# Editing a nanobody against ribosomal protein bS20

The target was the bacterial small ribosomal subunit protein bS20: MPNIRSAEKQLRASRRKAERNKAAISRIKTETKKFLMYLNAKDVNSAKTQISLVSSLLDKAAKKNIIHSNTASRKKSRLMKKLSLVESQSSATQA

The starting binder was a 114-residue nanobody: DVQLQESGGGLVQAGGSLRLSCAASGSISSFRLVGWWRQAPGKEREFVARINSSGSIFLADSVKGRFTISIDSAENTLALQMNRLKPEDTAVYYCFAIDDDFYWGQGTQVTVSS

The two are predicted to dock like this:
Amino acid sequence: MPNIRSAEKQLRASRRKAERNKAAISRIKTETKKFLMYLNAKDVNSAKTQISLVSSLLDKAAKKNIIHSNTASRKKSRLMKKLSLVESQSSATQA
Amino acid sequence: DVQLQESGGGLVQAGGSLRLSCAASGSISSFRLVGWWRQAPGKEREFVARINSSGSIFLADSVKGRFTISIDSAENTLALQMNRLKPEDTAVYYCFAIDDDFYWGQGTQVTVSS
């Protein structure tokens, strides 16, 4: 019955992987909230910097199979759309 | 961890003025962005004003020309001077800040009676 010790090692490894995945997802959530806060506060330059960070985190998570690559692509596209909308509104109103 | 504490709220008649202050446990001028949001009863939080790390100021259209936002580096505080207050300015006003994380204060009540 070697499976009990092997199962315990697999459980510990699975828990460590789950903790790393949870941390990656939590960071994506936090950095995405910052982006939205910058955008709502009309700080377009800070939002541009922040979306680059969020995009990188999404790409890394997709490479690690924490999220599906289609999920990462769709989220990046939605965030970029929000940024573009605010940029066009800011240009129109600040003339 | 940064802590934000608002003060200066209260009851004021329409047309009156109030000055809100936000004290930070860290250096207020080192944040990437600091500012004010407000939440009226039954409404979502609404952006009011902010200063970013370059000193750029932005005010919501609803308060432009009536509110002024500033940093007092000597007192390490963020201020919101509110003039010509209207009943529709009645809300809980929240200080917020962004750097490595983002932070909210507890809020201070501003009530403008007609």

The site was a helical stretch of the target bearing Lys33, Lys34, Met37, Tyr38, Asn40 and Ala41, followed by loop residues Lys42 and Asp43. The nanobody's CDR3 lay along the helix, CDR1 met Tyr38, CDR2 faced the loop, and framework side chains reached Met37, Asn40 and Ala41. Numbering runs sequentially along each chain, not by an antibody scheme.

Every structure and outcome here came from prediction, and no binding was measured. Each round made replacements in the nanobody and compared the result with the best design so far, called the reference.

## Round 1: phenylalanine 96 to valine

Replacing phenylalanine 96 with valine in CDR3 greatly improved predicted binding. The phenylalanine had rested against the target's Met37, which valine only grazed. Meanwhile, framework Trp37 gained a hydrogen bond to the target's Asn40 and contact with Ala41, and framework Phe47 reached Asn40, although the binder's Arg50 lost its packing against Ala41. The bulky ring may have been holding the framework away from the helix. This variant became the reference.

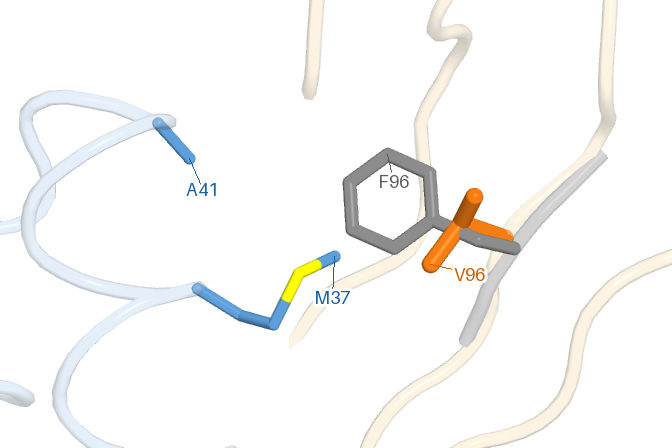
Phenylalanine 96 to valine near Met37 and Ala41, with the old side chain in gray, the new one in orange and target residues in blue. These views use one predicted model apiece and draw its polar contacts as dashes; the discussion ignores those that don't recur across predictions.

## Round 2: phenylalanine 58 to tyrosine, aspartate 99 to glycine

With phenylalanine 58 changed to tyrosine in CDR2 and aspartate 99 to glycine in CDR3, the design came out ahead in the prediction. Either ring at 58 lay against the target's Lys42, and residue 99 kept its backbone hydrogen bond to the target's Lys34. The contacts did not explain the gain, and this round alone could not assign it to either replacement. Both were carried forward.

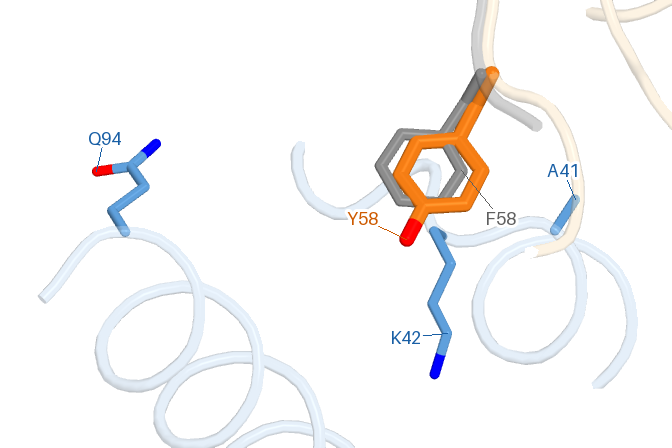
Phenylalanine 58 to tyrosine, with the target's Ala41, Lys42 and Gln94.

## Round 3: tyrosine 58 to phenylalanine

Returning tyrosine 58 to phenylalanine left predicted binding essentially unchanged. The ring still met the target's Lys42, though the binder's Asn52 lost contact with Asp43. The hydroxyl therefore seemed dispensable, pointing to Gly99 as the likelier source of the previous gain. The reference kept Tyr58.

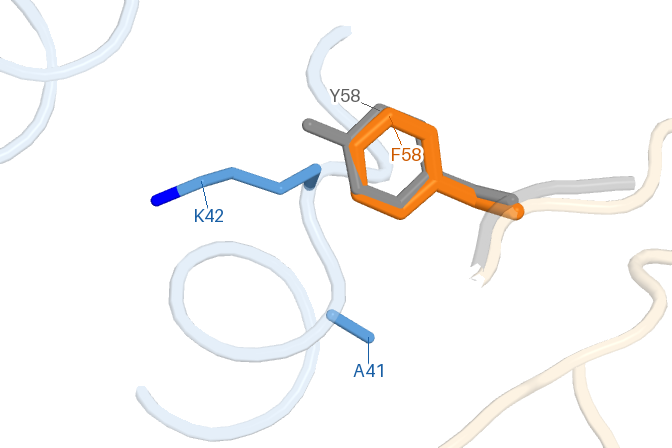
Tyrosine 58 to phenylalanine beside the target's Ala41 and Lys42.

## Round 4: arginine 32 to threonine, leucine 33 to alanine

Two CDR1 replacements, arginine 32 to threonine and leucine 33 to alanine, ranked far lower together. In the reference, Arg32 lay against the target's Tyr38 and Ser46 and hydrogen bonded to the serine, while Leu33 touched Tyr38 and Asp43. The variant could not be placed reliably on the target. Shortening both side chains plausibly uncovered Tyr38, but their separate effects were unresolved. The pair was dropped.

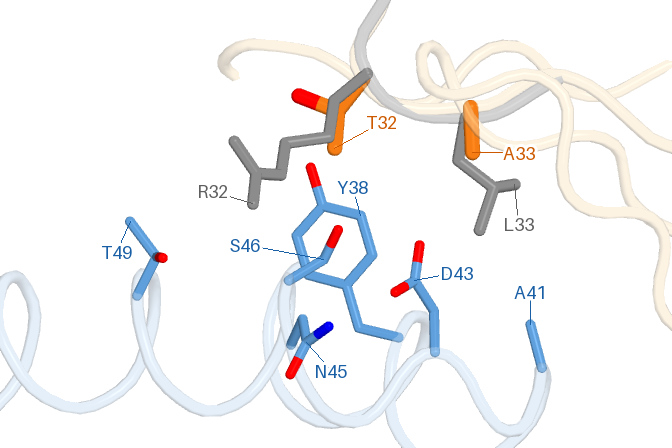
Arginine 32 to threonine and leucine 33 to alanine, overlaid on the reference pose near the target's Tyr38, Asp43 and Ser46.

## Round 5: aspartate 101 to tyrosine

Changing aspartate 101 to tyrosine in CDR3 made no real difference to the ranking. Both side chains only brushed the target's Lys34. Losing the negative charge had no apparent cost, and the ring found no substantial surface to cover. Asp101 stayed.

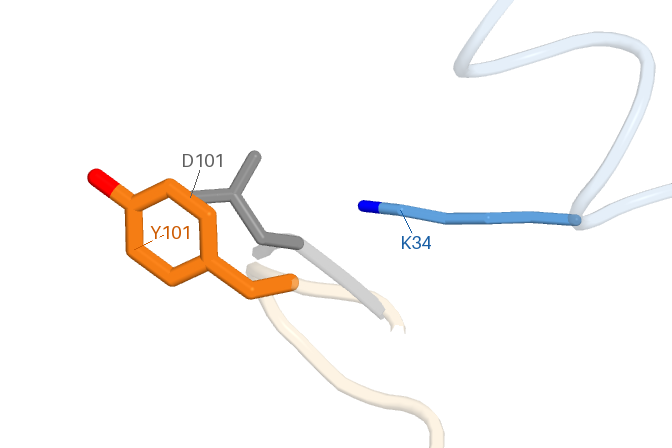
Aspartate 101 to tyrosine, with the target's Lys34.

## Round 6: aspartate 101 to glutamate

Aspartate 101 to glutamate also came out level with the reference. A longer acid might in principle reach a lysine for a salt bridge, but contact with the target's Lys34 remained marginal. Position 101 appeared too peripheral for these chemistries to matter, and the reference stood.

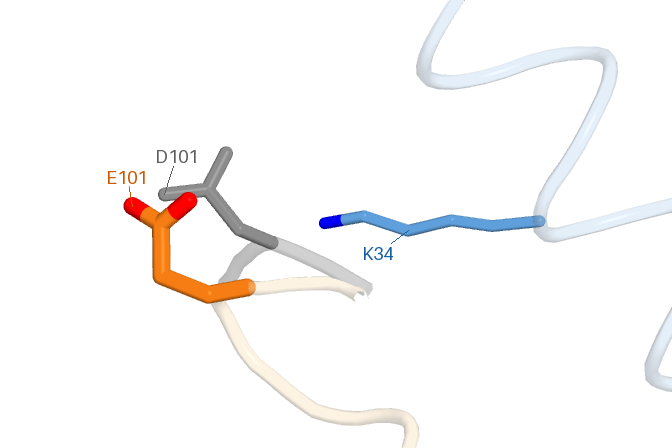
Aspartate 101 to glutamate near the target's Lys34.

## Round 7: leucine 33 to lysine

Leucine 33 to lysine was predicted to destabilize the complex severely. Leucine had sat against the target's Tyr38 and Asp43; with lysine, no dependable binding arrangement emerged. A positive charge might seem a good partner for Asp43, but the result suggested that nonpolar contact with the tyrosine ring mattered more. Leu33 was retained.

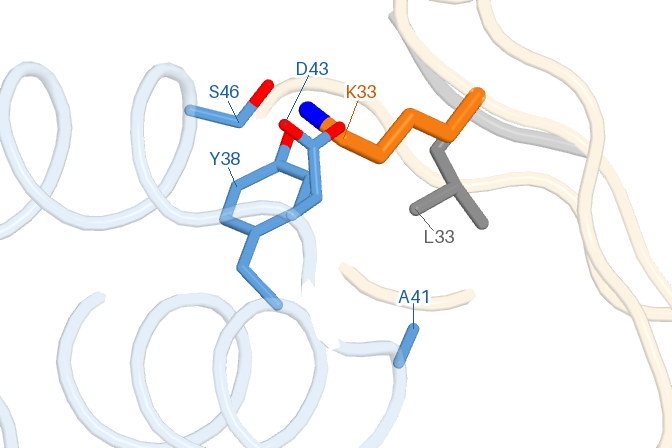
Leucine 33 to lysine, laid onto the reference pose with the target's Tyr38, Ala41, Asp43 and Ser46.

## Round 8: tyrosine 58 to tryptophan

The variant with tyrosine 58 changed to tryptophan ranked alongside the reference and was not adopted. Tryptophan leaned on the target's Lys42 as the smaller rings had. A lysine offers only a narrow hydrocarbon stem, so extra aromatic surface may have had little more to cover.

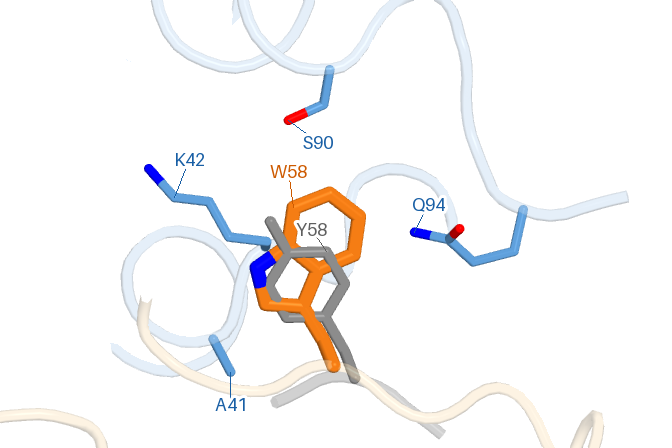
Tyrosine 58 to tryptophan, with the target's Ala41, Lys42, Ser90 and Gln94.

## Round 9: phenylalanine 102 to isoleucine

Replacing phenylalanine 102 with isoleucine in CDR3 improved predicted binding. Phenylalanine had contacted the target's Lys33 and Lys34; isoleucine kept both and also reached Met37. The branched side chain probably fitted better between the lysine stems and the methionine, enough to outweigh the loss of a backbone hydrogen bond from the binder's Asp100 to Lys34. This design became the new reference.

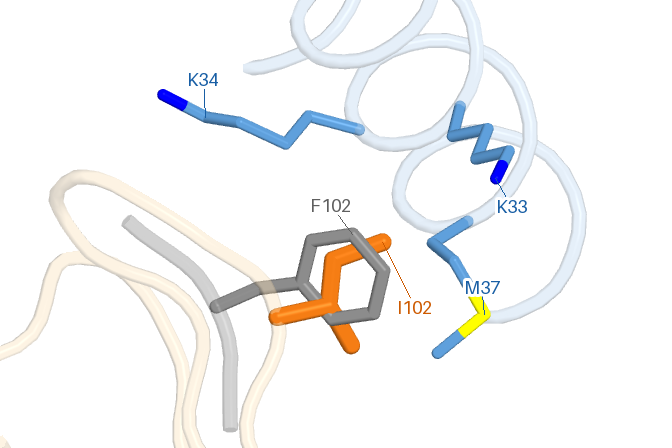
Phenylalanine 102 to isoleucine among the target's Lys33, Lys34 and Met37.

## Round 10: leucine 33 to alanine

On its own, leucine 33 to alanine fell far behind in the prediction. The modelled placement became uncertain once the leucine lying against the target's Tyr38 and Asp43 was cut back to a methyl group. This replacement could thus have accounted for round 4. With alanine apparently too small and lysine too polar, the position seemed to need some nonpolar bulk. Leu33 stayed.

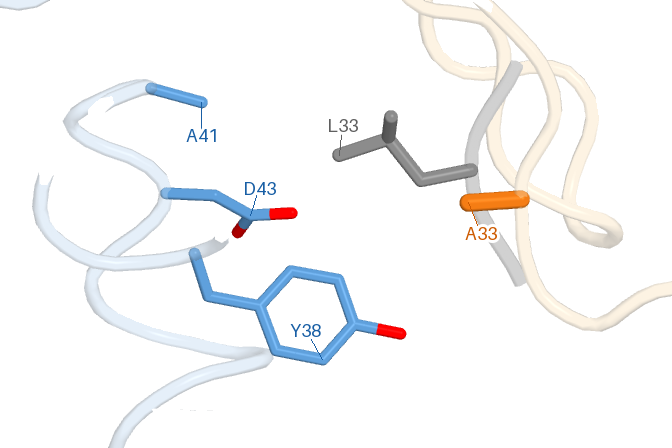
Leucine 33 to alanine beside the target's Tyr38, Ala41 and Asp43.

## Round 11: arginine 32 to threonine, tyrosine 58 to valine

Combining arginine 32 to threonine with tyrosine 58 to valine left predicted binding about where it was. Threonine kept contact with the target's Tyr38 but not Ser46, valine still met Lys42, and the binder's Ile98 lost touch with Met37. Neither the long arginine nor an aromatic ring at 58 looked essential, which further implicated position 33 in round 4. Neither replacement was kept.

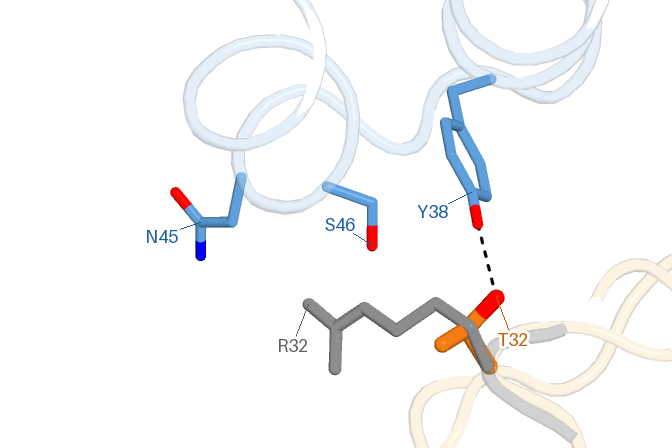
Arginine 32 to threonine, with the target's Tyr38, Asn45 and Ser46.

## Round 12: glycine 99 to glutamate

Glycine 99 to glutamate ranked neither higher nor lower. The backbone hydrogen bond to the target's Lys34 persisted, although in CDR1, Arg32 lost its contacts with Tyr38 and Ser46, and Leu33 its contact with Asp43. Since glutamate was tolerated, the gain in round 2 was hard to attribute simply to glycine's flexibility or the removal of a charge. Gly99 remained.

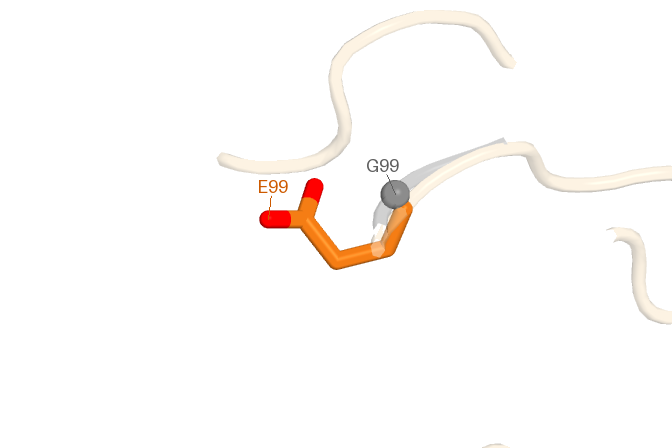
Glycine 99 to glutamate, with no target residue near enough to be drawn.

## Round 13: tyrosine 58 to glutamine, isoleucine 98 to threonine

Predicted binding was sharply reduced by tyrosine 58 to glutamine together with isoleucine 98 to threonine. Tyr58 had lain against the target's Lys42, and Ile98 in CDR3 had spanned Lys34, Met37 and Tyr38. The variant had no trustworthy docked position and was discarded. A smaller, polar residue on that largely hydrophobic patch was the likelier cause, given the tolerance at 58, but neither replacement was tested alone.

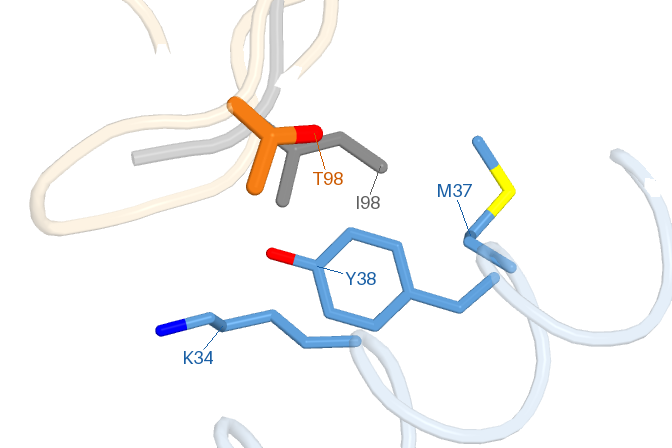
Isoleucine 98 to threonine, superimposed on the reference pose with the target's Lys34, Met37 and Tyr38.

## Round 14: leucine 33 to valine, arginine 50 to glutamine

Leucine 33 to valine, paired with arginine 50 to glutamine in CDR2, came out even with the reference. Valine held on to the target's Tyr38 but not Asp43. Arg50 had touched Asp43 and hydrogen bonded to the backbone of Ala41 and Lys42; glutamine instead touched Ala41 and hydrogen bonded to Asp43.

The binder's Tyr58 also gained packing and a hydrogen bond with Asp43, its Trp37 traded the hydrogen bond to Asn40 for simple contact, and its Arg32 left Tyr38 and Ser46. Valine apparently supplied enough nonpolar bulk in this pairing, while the polar contacts rearranged. The reference was unchanged.

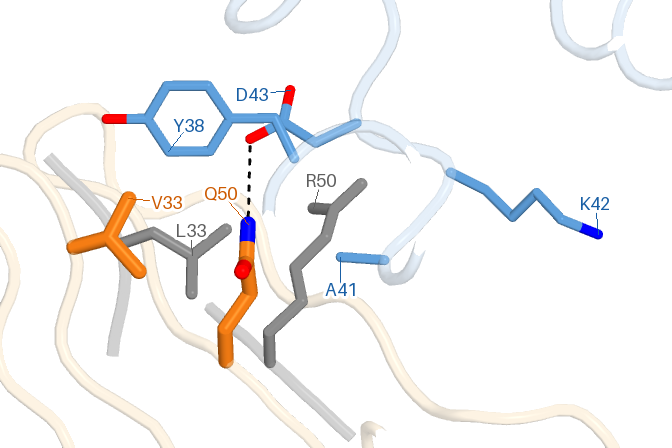
Arginine 50 to glutamine and leucine 33 to valine, with the target's Tyr38, Ala41, Lys42 and Asp43.

## Round 15: arginine 32 to histidine

Arginine 32 to histidine had no clear effect on predicted binding. Where arginine had rested against the target's Tyr38 and Ser46, histidine made a hydrogen bond to Tyr38, and the binder's Ile98 lost contact with Met37. Position 32 again seemed to accept different ways of meeting the tyrosine. The reference kept Arg32.

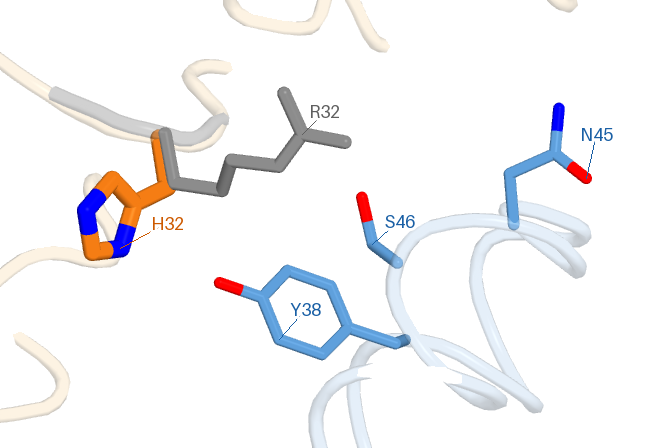
Arginine 32 to histidine near the target's Tyr38, Asn45 and Ser46.

## Round 16: aspartate 100 to threonine

The ranking held steady when aspartate 100 was changed to threonine in CDR3. Aspartate had skimmed the target's Thr30, Glu31 and Lys34, and threonine skimmed only Thr30 and Lys34. Such glancing contacts probably contributed little either way, and the replacement was not kept.

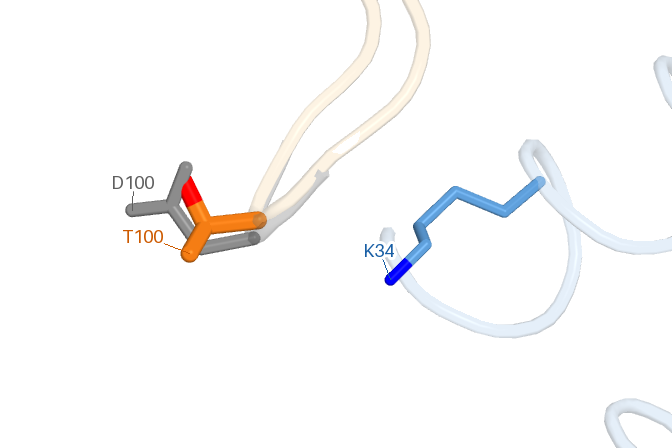
Aspartate 100 to threonine, with the target's Lys34.

## The final design

The best design was the reference from round 9, carrying Tyr58, Val96, Gly99 and Ile102. It ranked far higher than the starting nanobody, and its interface was predicted with confidence.

Its sequence was: DVQLQESGGGLVQAGGSLRLSCAASGSISSFRLVGWWRQAPGKEREFVARINSSGSIYLADSVKGRFTISIDSAENTLALQMNRLKPEDTAVYYCVAIGDDIYWGQGTQVTVSS

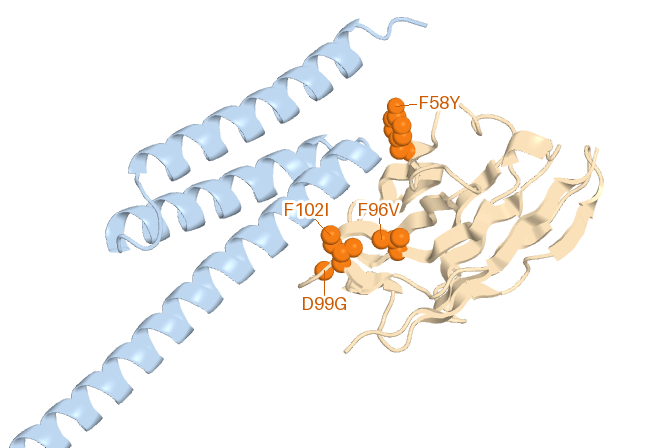
The whole final complex, with the target in pale blue, the binder in pale orange and side chains that differ from the start as orange spheres.

## What this target wants from a binder

The predictions favored compact hydrophobic side chains along the target's helix. On the binder, that meant Ile102 against Lys33, Lys34 and Met37, and probably Ile98 across Lys34, Met37 and Tyr38. Valine was preferred to phenylalanine at 96, seemingly letting framework Trp37 and Phe47 settle against Asn40 and Ala41, while Trp104 covered Met37. Position 33 called for a medium-sized nonpolar residue against Tyr38: leucine, or valine when accompanied by Gln50.

The binder's Arg50 and Asn52 supplied hydrogen bonds around the target's loop, and the backbone at 99 bonded to Lys34, with glycine or glutamate serving equally. Positions 32, 100 and 101 tolerated the alternatives tried whenever Leu33 was present, and 58 accepted aromatic residues or valine against Lys42.

The predictions argued against alanine or lysine at 33, phenylalanine at 96 or 102, and the combination of Gln58 with Thr98. Although the site was rich in lysines, they favored close nonpolar fit, and the acidic replacements in CDR3 brought no predicted gain.